# Mutating a minibinder against an M10 metallopeptidase domain protein

The target is an M10 family metallopeptidase C-terminal domain-containing protein from Neisseriaceae.

Target sequence: MSGEEGNDFLYGMGGNDTLSGGNGNDHLNGGDGDDYLAGGLGSDTIITGAGRDTVAFTAADIREGSIDRLLDFNPETDKLDLSGMRSLLTGSNANLSWSKMFVDKDPEVILQKDHPYLIFDTEQQTLAYRAAGSSSSTVFAKSDSDDPSKWLDASNIIG

Starting binder: DDERRFMSRLLRENKKGFVEALAKFVNKNLGADYSVDEVEKEVESALAEAKGPKVYFSFPSPDGDERMLFIIPKKILEEILRR

Predicted complex (target, then binder):
């Protein structure tokens, strides 16, 4: 199910659904079942719901720089599918798995300059991509919860 | 969280409860004024026209700038509408 253009609300009430927001600032709710959710371009709000759900991102999301809000992502059951971001990885980095690039933000840790990273900020509850050779990162996902608990780690990432 | 629980609860309703709750939810989120009868007709029409295992139905906002789209397994919707 796809919202296409416009700011739309998509509800997968039951069953295993695939929801795509498309362009615009969309609201996706997987509902019950094991769902696949892609906010698409724009700043989207995503409720994964019950079940084992997957939220997907692409290289276009990184280039746009918008931030999707994940309201109830469950680290016990849910995954981020970053396979659509693989075009960002080139040269000697082309075969790295996204989970191996995952690090918590830590000012006492020196990151390799020529290595890409997924940087999780536990204070802001954000996930960002930092390209190899870059001095800056692009936030693309955020927990919209006041709970300081870490909502994501490397085991949740596929691609 | 409350929205997630609402979707689960909606699937457990009988026909009257389902249509009434859905209408209330749609109207609240879109600032719309759909009657229960309008919502029931849309859901029933979508079920009758469905060609696969899932039923899709939607409600535009009054100004047409937004839309709520729903997907539900055909078998589940048939069971709800029988109750």
């Amino acid at each position: 199910m796809s919202g296409e253009e416009g700011n739309d609300f998509l509800y997968g009430m039951g069953g295993n659904d695939t929801l795509s927001g498309g362009n615009g600032n969309d609201h996706l709710n997987g509902g019950d079942g094991d769902d696949y959710l892609a906010g698409g371009l724009g700043s989207d709000t995503i409720i994964t719901g019950a079940g084992r759900d997957t939220v997907a991102f692409t290289a276009a999301d990184i280039r746009e720089g918008s931030i999707d809000r994940l309201l109830d992502f469950n680290p016990e059951t849910d995954k981020l599918d970053l396979s659509g971001m693989r075009s960002l990885l080139t040269g000697s980095n082309a075969n790295l798995s996204w989970s191996k690039m995952f690090v918590d933000k830590d000012p006492e840790v020196i990151l390799q300059k020529d290595h890409p990273y997924l940087i999780f900020d536990t204070e802001q509850q954000t996930l960002a991509y930092r390209a190899a050779g870059s001095s800056s990162s692009t936030v693309f996902a955020k927990s919209d919860s006041d709970d300081p608990s870490k909502w994501l780690d490397a085991s949740n990432i596929i691609g | 969280d409350d929205e997630r629980r609402f979707m689960s609860r909606l699937l457990r309703e009988n026909k009257k409860g389902f249509v009434e709750a859905l209408a209330k939810f749609v109207n609240k989120n879109l600032g719309a004024d759909y009657s229960v009868d309008e919502v029931e007709k849309e859901v029933e029409s979508a079920l009758a026209e469905a060609k696969g295992p899932k039923v899709y139905f939607s409600f535009p906002s009054p100004d047409g700038d937004e839309r709520m789209l729903f997907i539900i397994p055909k078998k589940i919707l048939e069971e709800i509408l029988r109750r």

Nothing here was tested in an assay: all structures and binding outcomes are a model's predictions.

## F25L

The starting binder is the first parent sequence, meaning the best design so far. Its F25, in helix 2, rests against target Y11. Should F25L be avoided?

Not necessarily; it is predicted to be neutral, and the parent sequence stays. Leucine still reaches Y11, suggesting that this contact needs no aromatic ring.

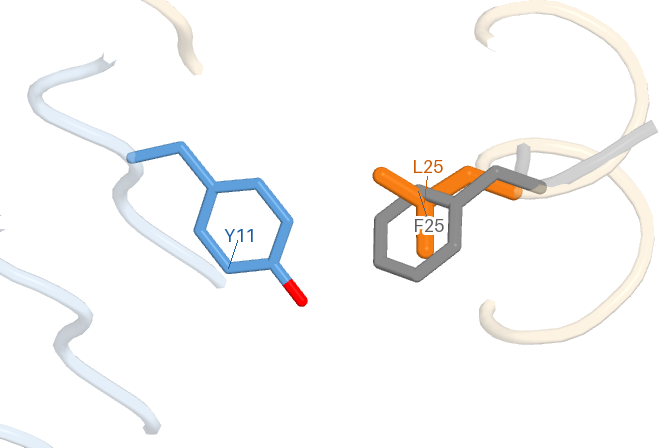
F25L beside target Y11, with the old side chain in gray, the new one in orange and the target in blue. Throughout, dashed lines are the polar contacts of just the one model drawn; the discussion ignores those that don't recur across predictions.

## S8W/R67L

Binder S8, in helix 1, hydrogen-bonds to target D32, while R67, in strand 2, pairs its backbone with target F9. Good or bad for binding: S8W/R67L?

Bad, the model predicts. W8 finds no lasting partner, while L67 keeps the pairing and adds a backbone hydrogen bond to target D8. Losing polar side chains near these acidic residues may be the cost, though either mutation could be responsible.

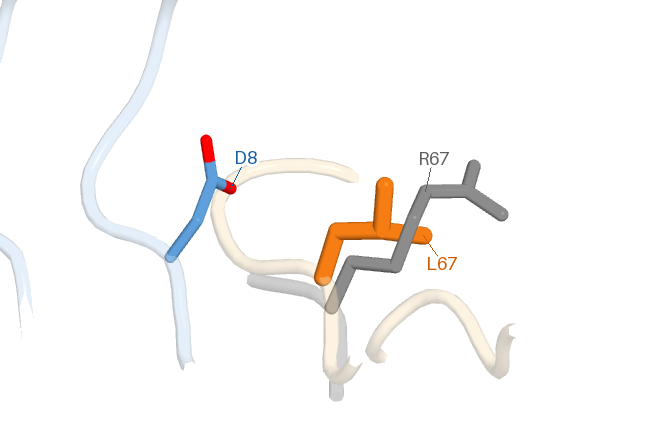
R67L beside target D8.

## E3R/L11E

Binder E3, in helix 1, hydrogen-bonds to target Y11, H27 and N29 and lies against I47. Binder L11, in a loop, touches target M13. What is the expected binding outcome of E3R/L11E?

Probably greatly diminished binding. The model cannot place this variant reliably. Arginine removes the carboxylate that accepts hydrogen bonds, and the new glutamate may be repelled by target D32.

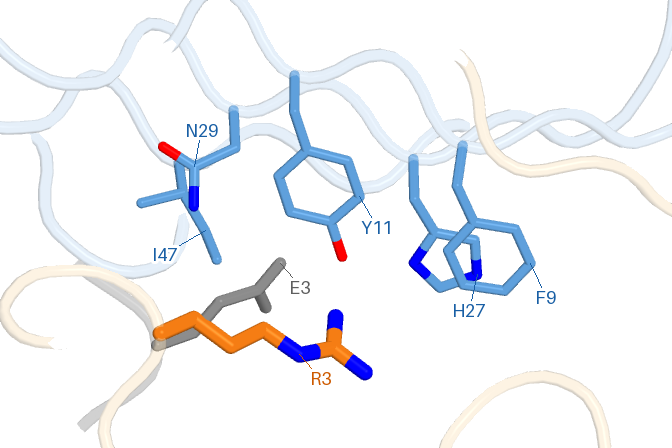
E3R with target F9, Y11, H27, N29 and I47.

## L30F/I71Y

Binder L30, in helix 2, touches target F9. Binder I71, in strand 2, contacts target M1, G12 and D17 and pairs its backbone with Y11 and M13. Does L30F/I71Y damage the interface?

Yes, binding likely suffers badly. No dependable complex emerges. Both mutations add aromatic bulk, which may crowd the paired strands.

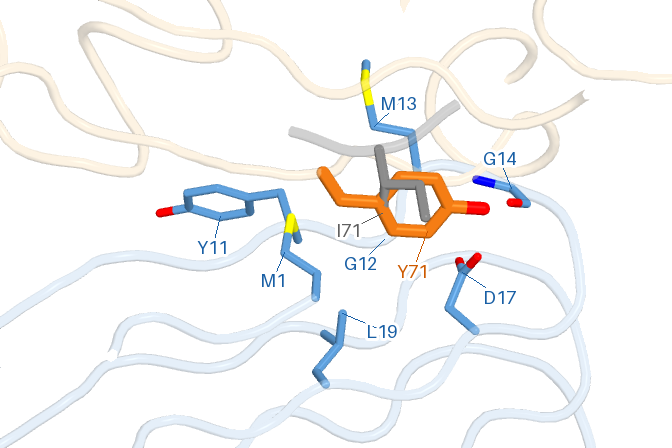
I71Y overlaid on the parent's pose, with target M1, Y11, G12, M13, G14, D17 and L19.

## I72D

Binder I72, in strand 2, sits against target M13. Should I72D be avoided?

Yes, predicted binding drops sharply, and the binder's placement becomes uncertain. Binder M7, L10, F18 and F70 also surround M13 in the parent sequence, so aspartate probably puts a charge into a hydrophobic cluster.

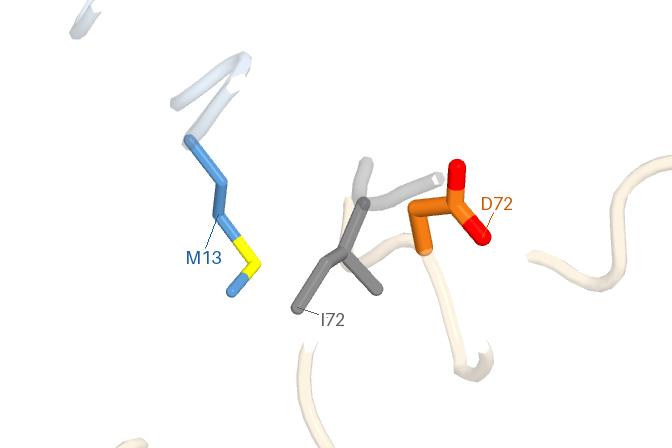
I72D beside target M13.

## E3M/L11V

Binder E3 bonds to target Y11, H27 and N29, and binder L11 leans on target M13. Good or bad for binding: E3M/L11V?

Very bad, by prediction. V11 still meets M13, but M3 only grazes target Y11 and N29. The missing glutamate hydrogen bonds are the likelier cause, and a new salt bridge from binder R67 to target D8 does not compensate.

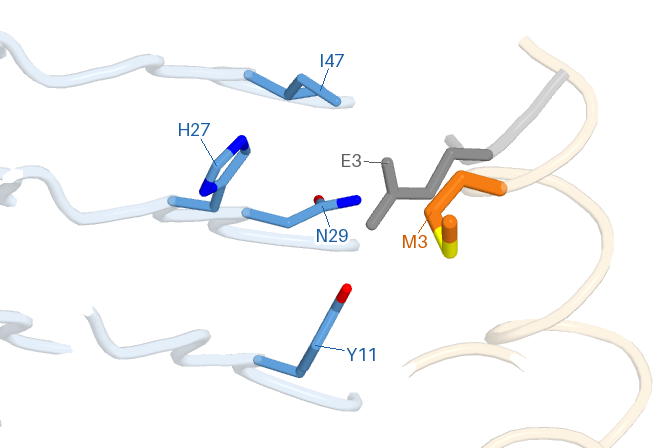
E3M with target Y11, H27, N29 and I47.

## I71L

The side chain of binder I71 lies among target M1, G12 and D17. What is the expected binding outcome of I71L?

Probably unchanged binding, so the parent sequence stays. Leucine loses G12 but keeps M1, D17 and the backbone pairing. The exact branching seems to matter little here.

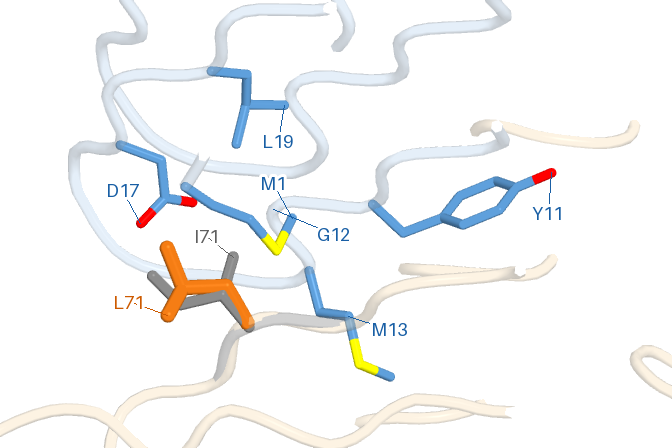
I71L with target M1, Y11, G12, M13, D17 and L19.

## F25L/I76Q

Binder F25 touches target Y11, whereas I76, in helix 4, has no regular target partner. Does F25L/I76Q damage the interface?

No, it likely benefits binding, and this variant becomes the parent sequence. L25 keeps Y11, and Q76 brushes target G14. Elsewhere, binder M7, L11 and N29 gain contacts with target G31, D32 and F9 respectively, while binder E3 loses its bond to target N29. Since F25L alone is neutral, I76Q or the combination seems responsible, though the contacts do not clearly show why.

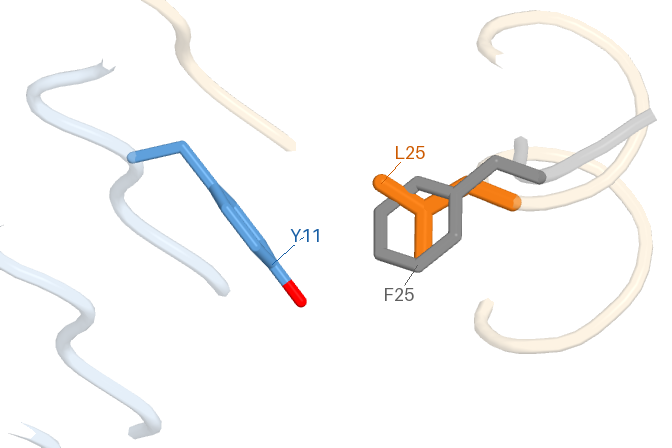
F25L beside target Y11.

## E3Q/L25F

Binder E3 now hydrogen-bonds to target Y11 and H27 and touches I47, while binder L25 meets target Y11. Should E3Q/L25F be avoided?

Yes, predicted binding falls steeply. F25 retains Y11, but Q3 is left with a backbone-mediated hydrogen bond to target N29. The swap at position 25 was neutral earlier, so suspicion falls on glutamine, which has glutamate's shape without its charge.

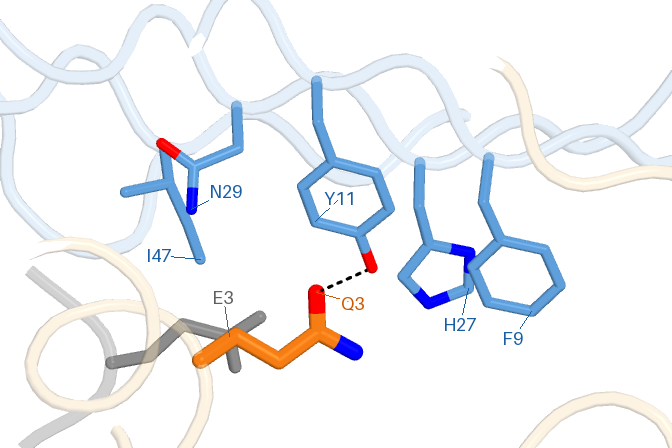
E3Q with target F9, Y11, H27, N29 and I47.

## L11K/M68N

Binder L11 contacts target M13 and D32, and binder M68, in strand 2, lies across target F9 and Y11. Good or bad for binding: L11K/M68N?

Good, the model predicts, and this is the new parent sequence. K11 only skims D32, and N68 keeps F9. Binder E3 regains its bond to target N29, though binder S8 loses its bond to D32. Lysine may suit the acidic surroundings, but neither mutation can be credited alone.

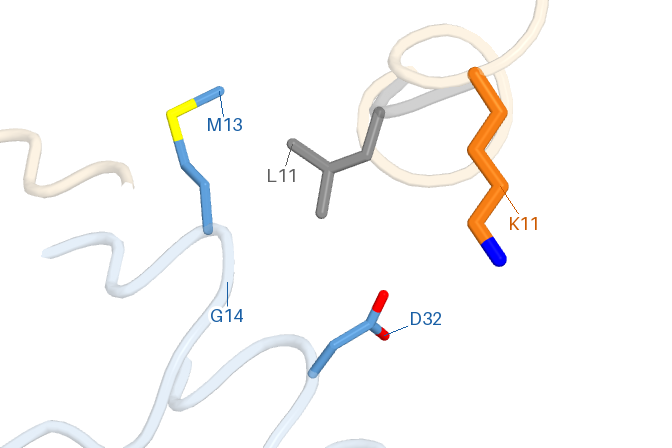
L11K with target M13, G14 and D32.

## D65N/E66Y

In the loop before strand 2, binder D65 lightly touches target G6, N7 and D8, and binder E66 rests on N7. What is the expected binding outcome of D65N/E66Y?

Probably much weaker binding. N65 still brushes G6 and N7, and Y66 stays on N7. Such small contact changes do not explain the loss.

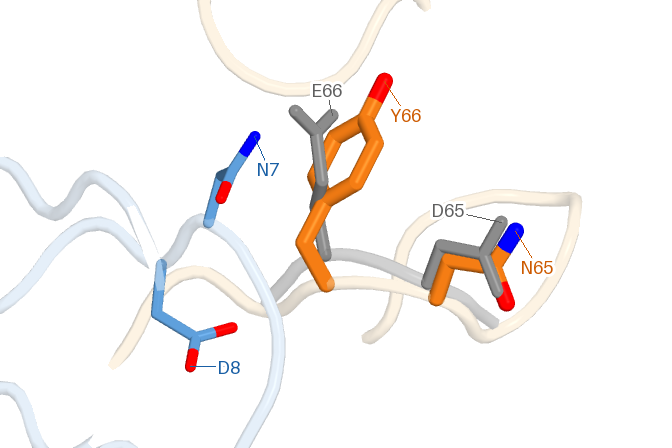
D65N and E66Y beside target N7 and D8.

## I71T/P73S

Binder I71 contacts target M1 and D17, and P73, at the end of strand 2, touches target G14. Does I71T/P73S damage the interface?

No, binding likely holds, and the parent sequence is kept. T71 preserves both contacts and the backbone pairing, while S73 makes only faint contact with G14. Threonine branches like isoleucine and favors strands, which may explain the tolerance.

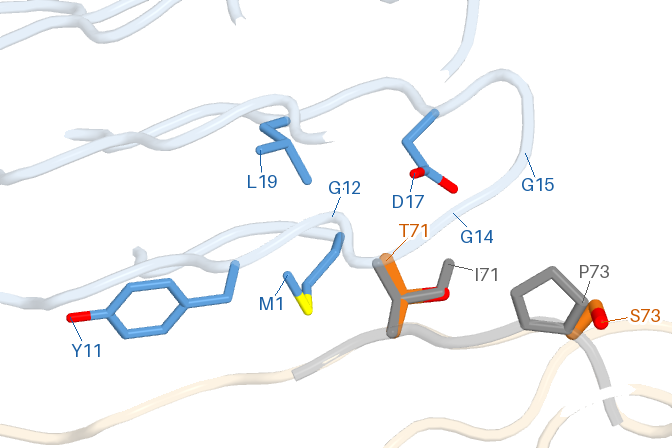
I71T and P73S with target M1, Y11, G12, G14, G15, D17 and L19.

## E3M/F70P

Binder E3 bonds to target Y11, H27 and N29, while F70, in strand 2, lies against target Y11 and M13. Should E3M/F70P be avoided?

Yes, predicted binding plunges, and the model finds no trustworthy arrangement. Methionine cannot replace the carboxylate's bonds, and proline removes an aromatic ring and tends to distort strands. Either might be enough.

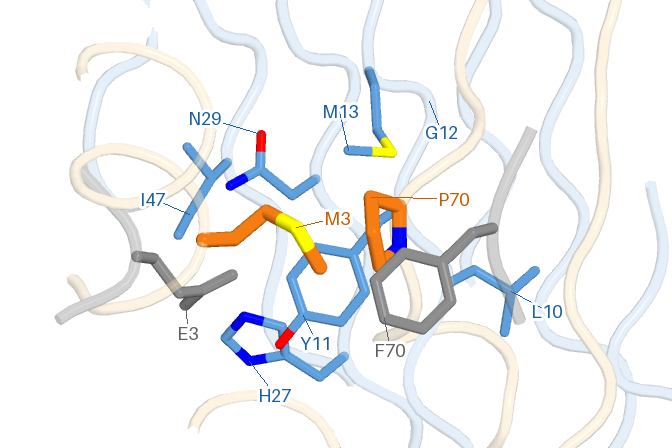
E3M and F70P overlaid on the parent's pose, with target L10, Y11, G12, M13, H27, N29 and I47.

## K54H/N68D

Binder K54, in strand 1, forms a salt bridge with target D17 and bonds to the backbone of N16. Binder N68 touches target F9. Good or bad for binding: K54H/N68D?

The prediction is very bad. D68 keeps F9, but H54, shorter than lysine and mostly uncharged, holds neither partner. Both mutations also make the binder more negative, which probably suits this acidic target poorly.

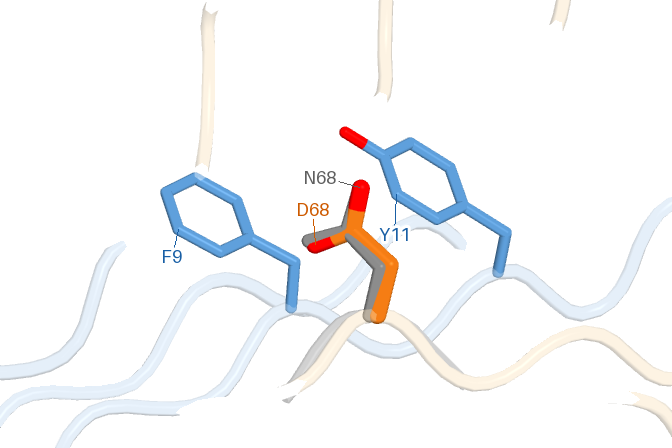
N68D beside target F9 and Y11.

## E66Y/I72L

Binder E66 sits against target N7, and binder I72 against target M13. What is the expected binding outcome of E66Y/I72L?

Probably a large loss of binding. Both new residues keep those partners, but binder L10 leaves target M13, binder L30 leaves target F9, and binder E3 loses its bond to target N29. Both variants carrying E66Y fare poorly, which casts suspicion on tyrosine without clearing I72L.

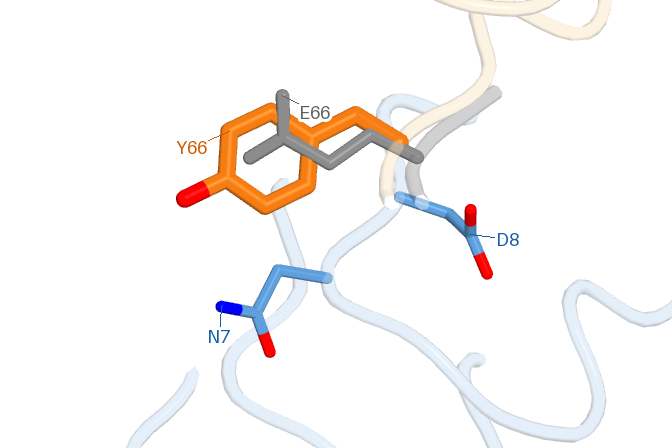
E66Y beside target N7 and D8.

## N68G/I71Y

Binder N68 touches target F9, while binder I71 contacts target M1 and D17 and pairs with Y11 and M13. Does N68G/I71Y damage the interface?

Yes, binding likely suffers. G68 hardly reaches F9, and Y71 loses D17 and the backbone bond to M13. Tyrosine may be too large for a site that accepts leucine and threonine, and glycine may loosen the strand.

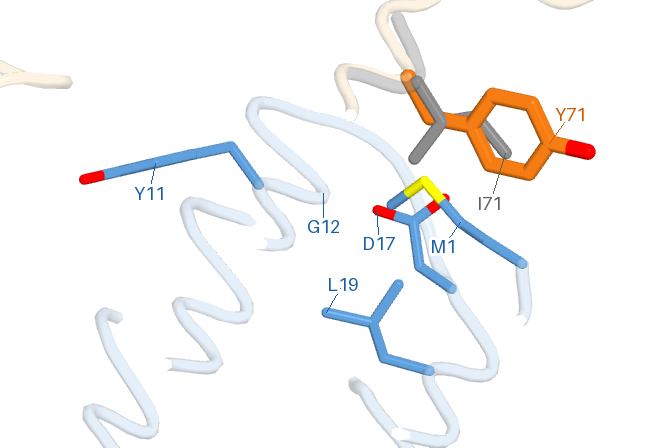
I71Y with target M1, Y11, G12, D17 and L19.

## E66Q

Binder E66 rests on target N7 without hydrogen-bonding to it. Should E66Q be avoided?

No, it is predicted to boost binding, and it becomes the parent sequence. Q66 hydrogen-bonds to the N7 backbone. Nearby, binder N68 gains a bond to the backbone of target F9 and a contact with Y11, although binder E3 loses its bond to Y11. Glutamine's amide can donate hydrogen bonds, and removing a negative charge near target D8 may also help.

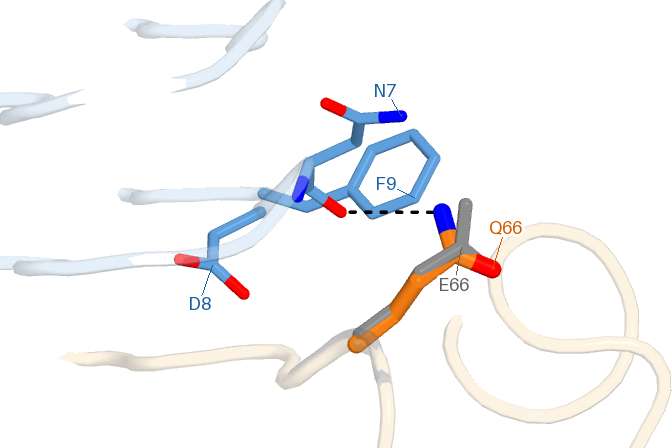
E66Q with target N7, D8 and F9.

## E3D/N68F

Binder E3 bonds to target H27 and N29. Binder N68 bonds to the backbone of target F9 and touches F9 and Y11. Good or bad for binding: E3D/N68F?

Very bad, according to the model. D3 makes backbone-mediated bonds with target Y11 and N29 but loses H27, and F68 retains only its side-chain contact with F9. Aspartate is probably too short, and phenylalanine lacks asparagine's hydrogen-bonding amide.

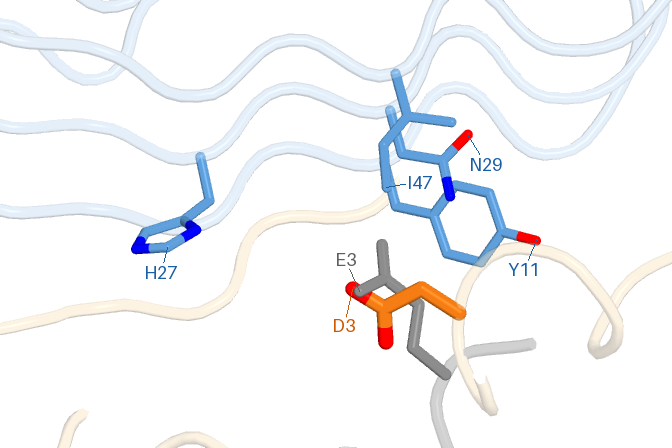
E3D with target Y11, H27, N29 and I47.

## The resulting design

The best design carries L11K/F25L/E66Q/M68N/I76Q. It is predicted to bind far better than the starting binder, with a confidently modelled interface.

Final binder: DDERRFMSRLKRENKKGFVEALAKLVNKNLGADYSVDEVEKEVESALAEAKGPKVYFSFPSPDGDQRNLFIIPKKQLEEILRR

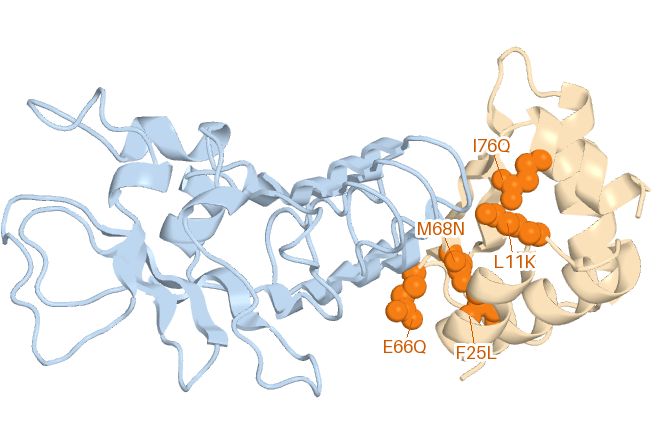
The final complex, with the target in pale blue, the binder in pale orange and side chains that differ from the start as orange spheres.

## What this target wants from a binder

The predictions favor a binder strand whose backbone, at positions 67, 69 and 71, pairs with target F9, Y11 and M13. Position 71 accepts isoleucine, leucine or threonine, while variants with tyrosine there, or with proline or glycine in the strand, fare poorly.

Hydrophobic side chains cover the paired target strand. Binder F6, M7, L10, F18, F70 and I72 surround target M13, and aspartate at 72 is strongly disfavored. Binder L30 meets target F9, and either leucine or phenylalanine at 25 serves against target Y11.

Around this core, the predictions favor glutamate at binder position 3, reaching target H27 and N29. Every variant replacing it does far worse, although each carries a second mutation. In the final model, binder K54 and K11 form salt bridges with target D17 and D32, and the amides of binder Q66 and N68 bond to the target backbone at N7 and F9. Binder Q76 is retained, though its role is unclear. The predictions favor keeping those lysines and amides, and avoiding aromatic rings at 66 and 68 or extra negative charge facing the target.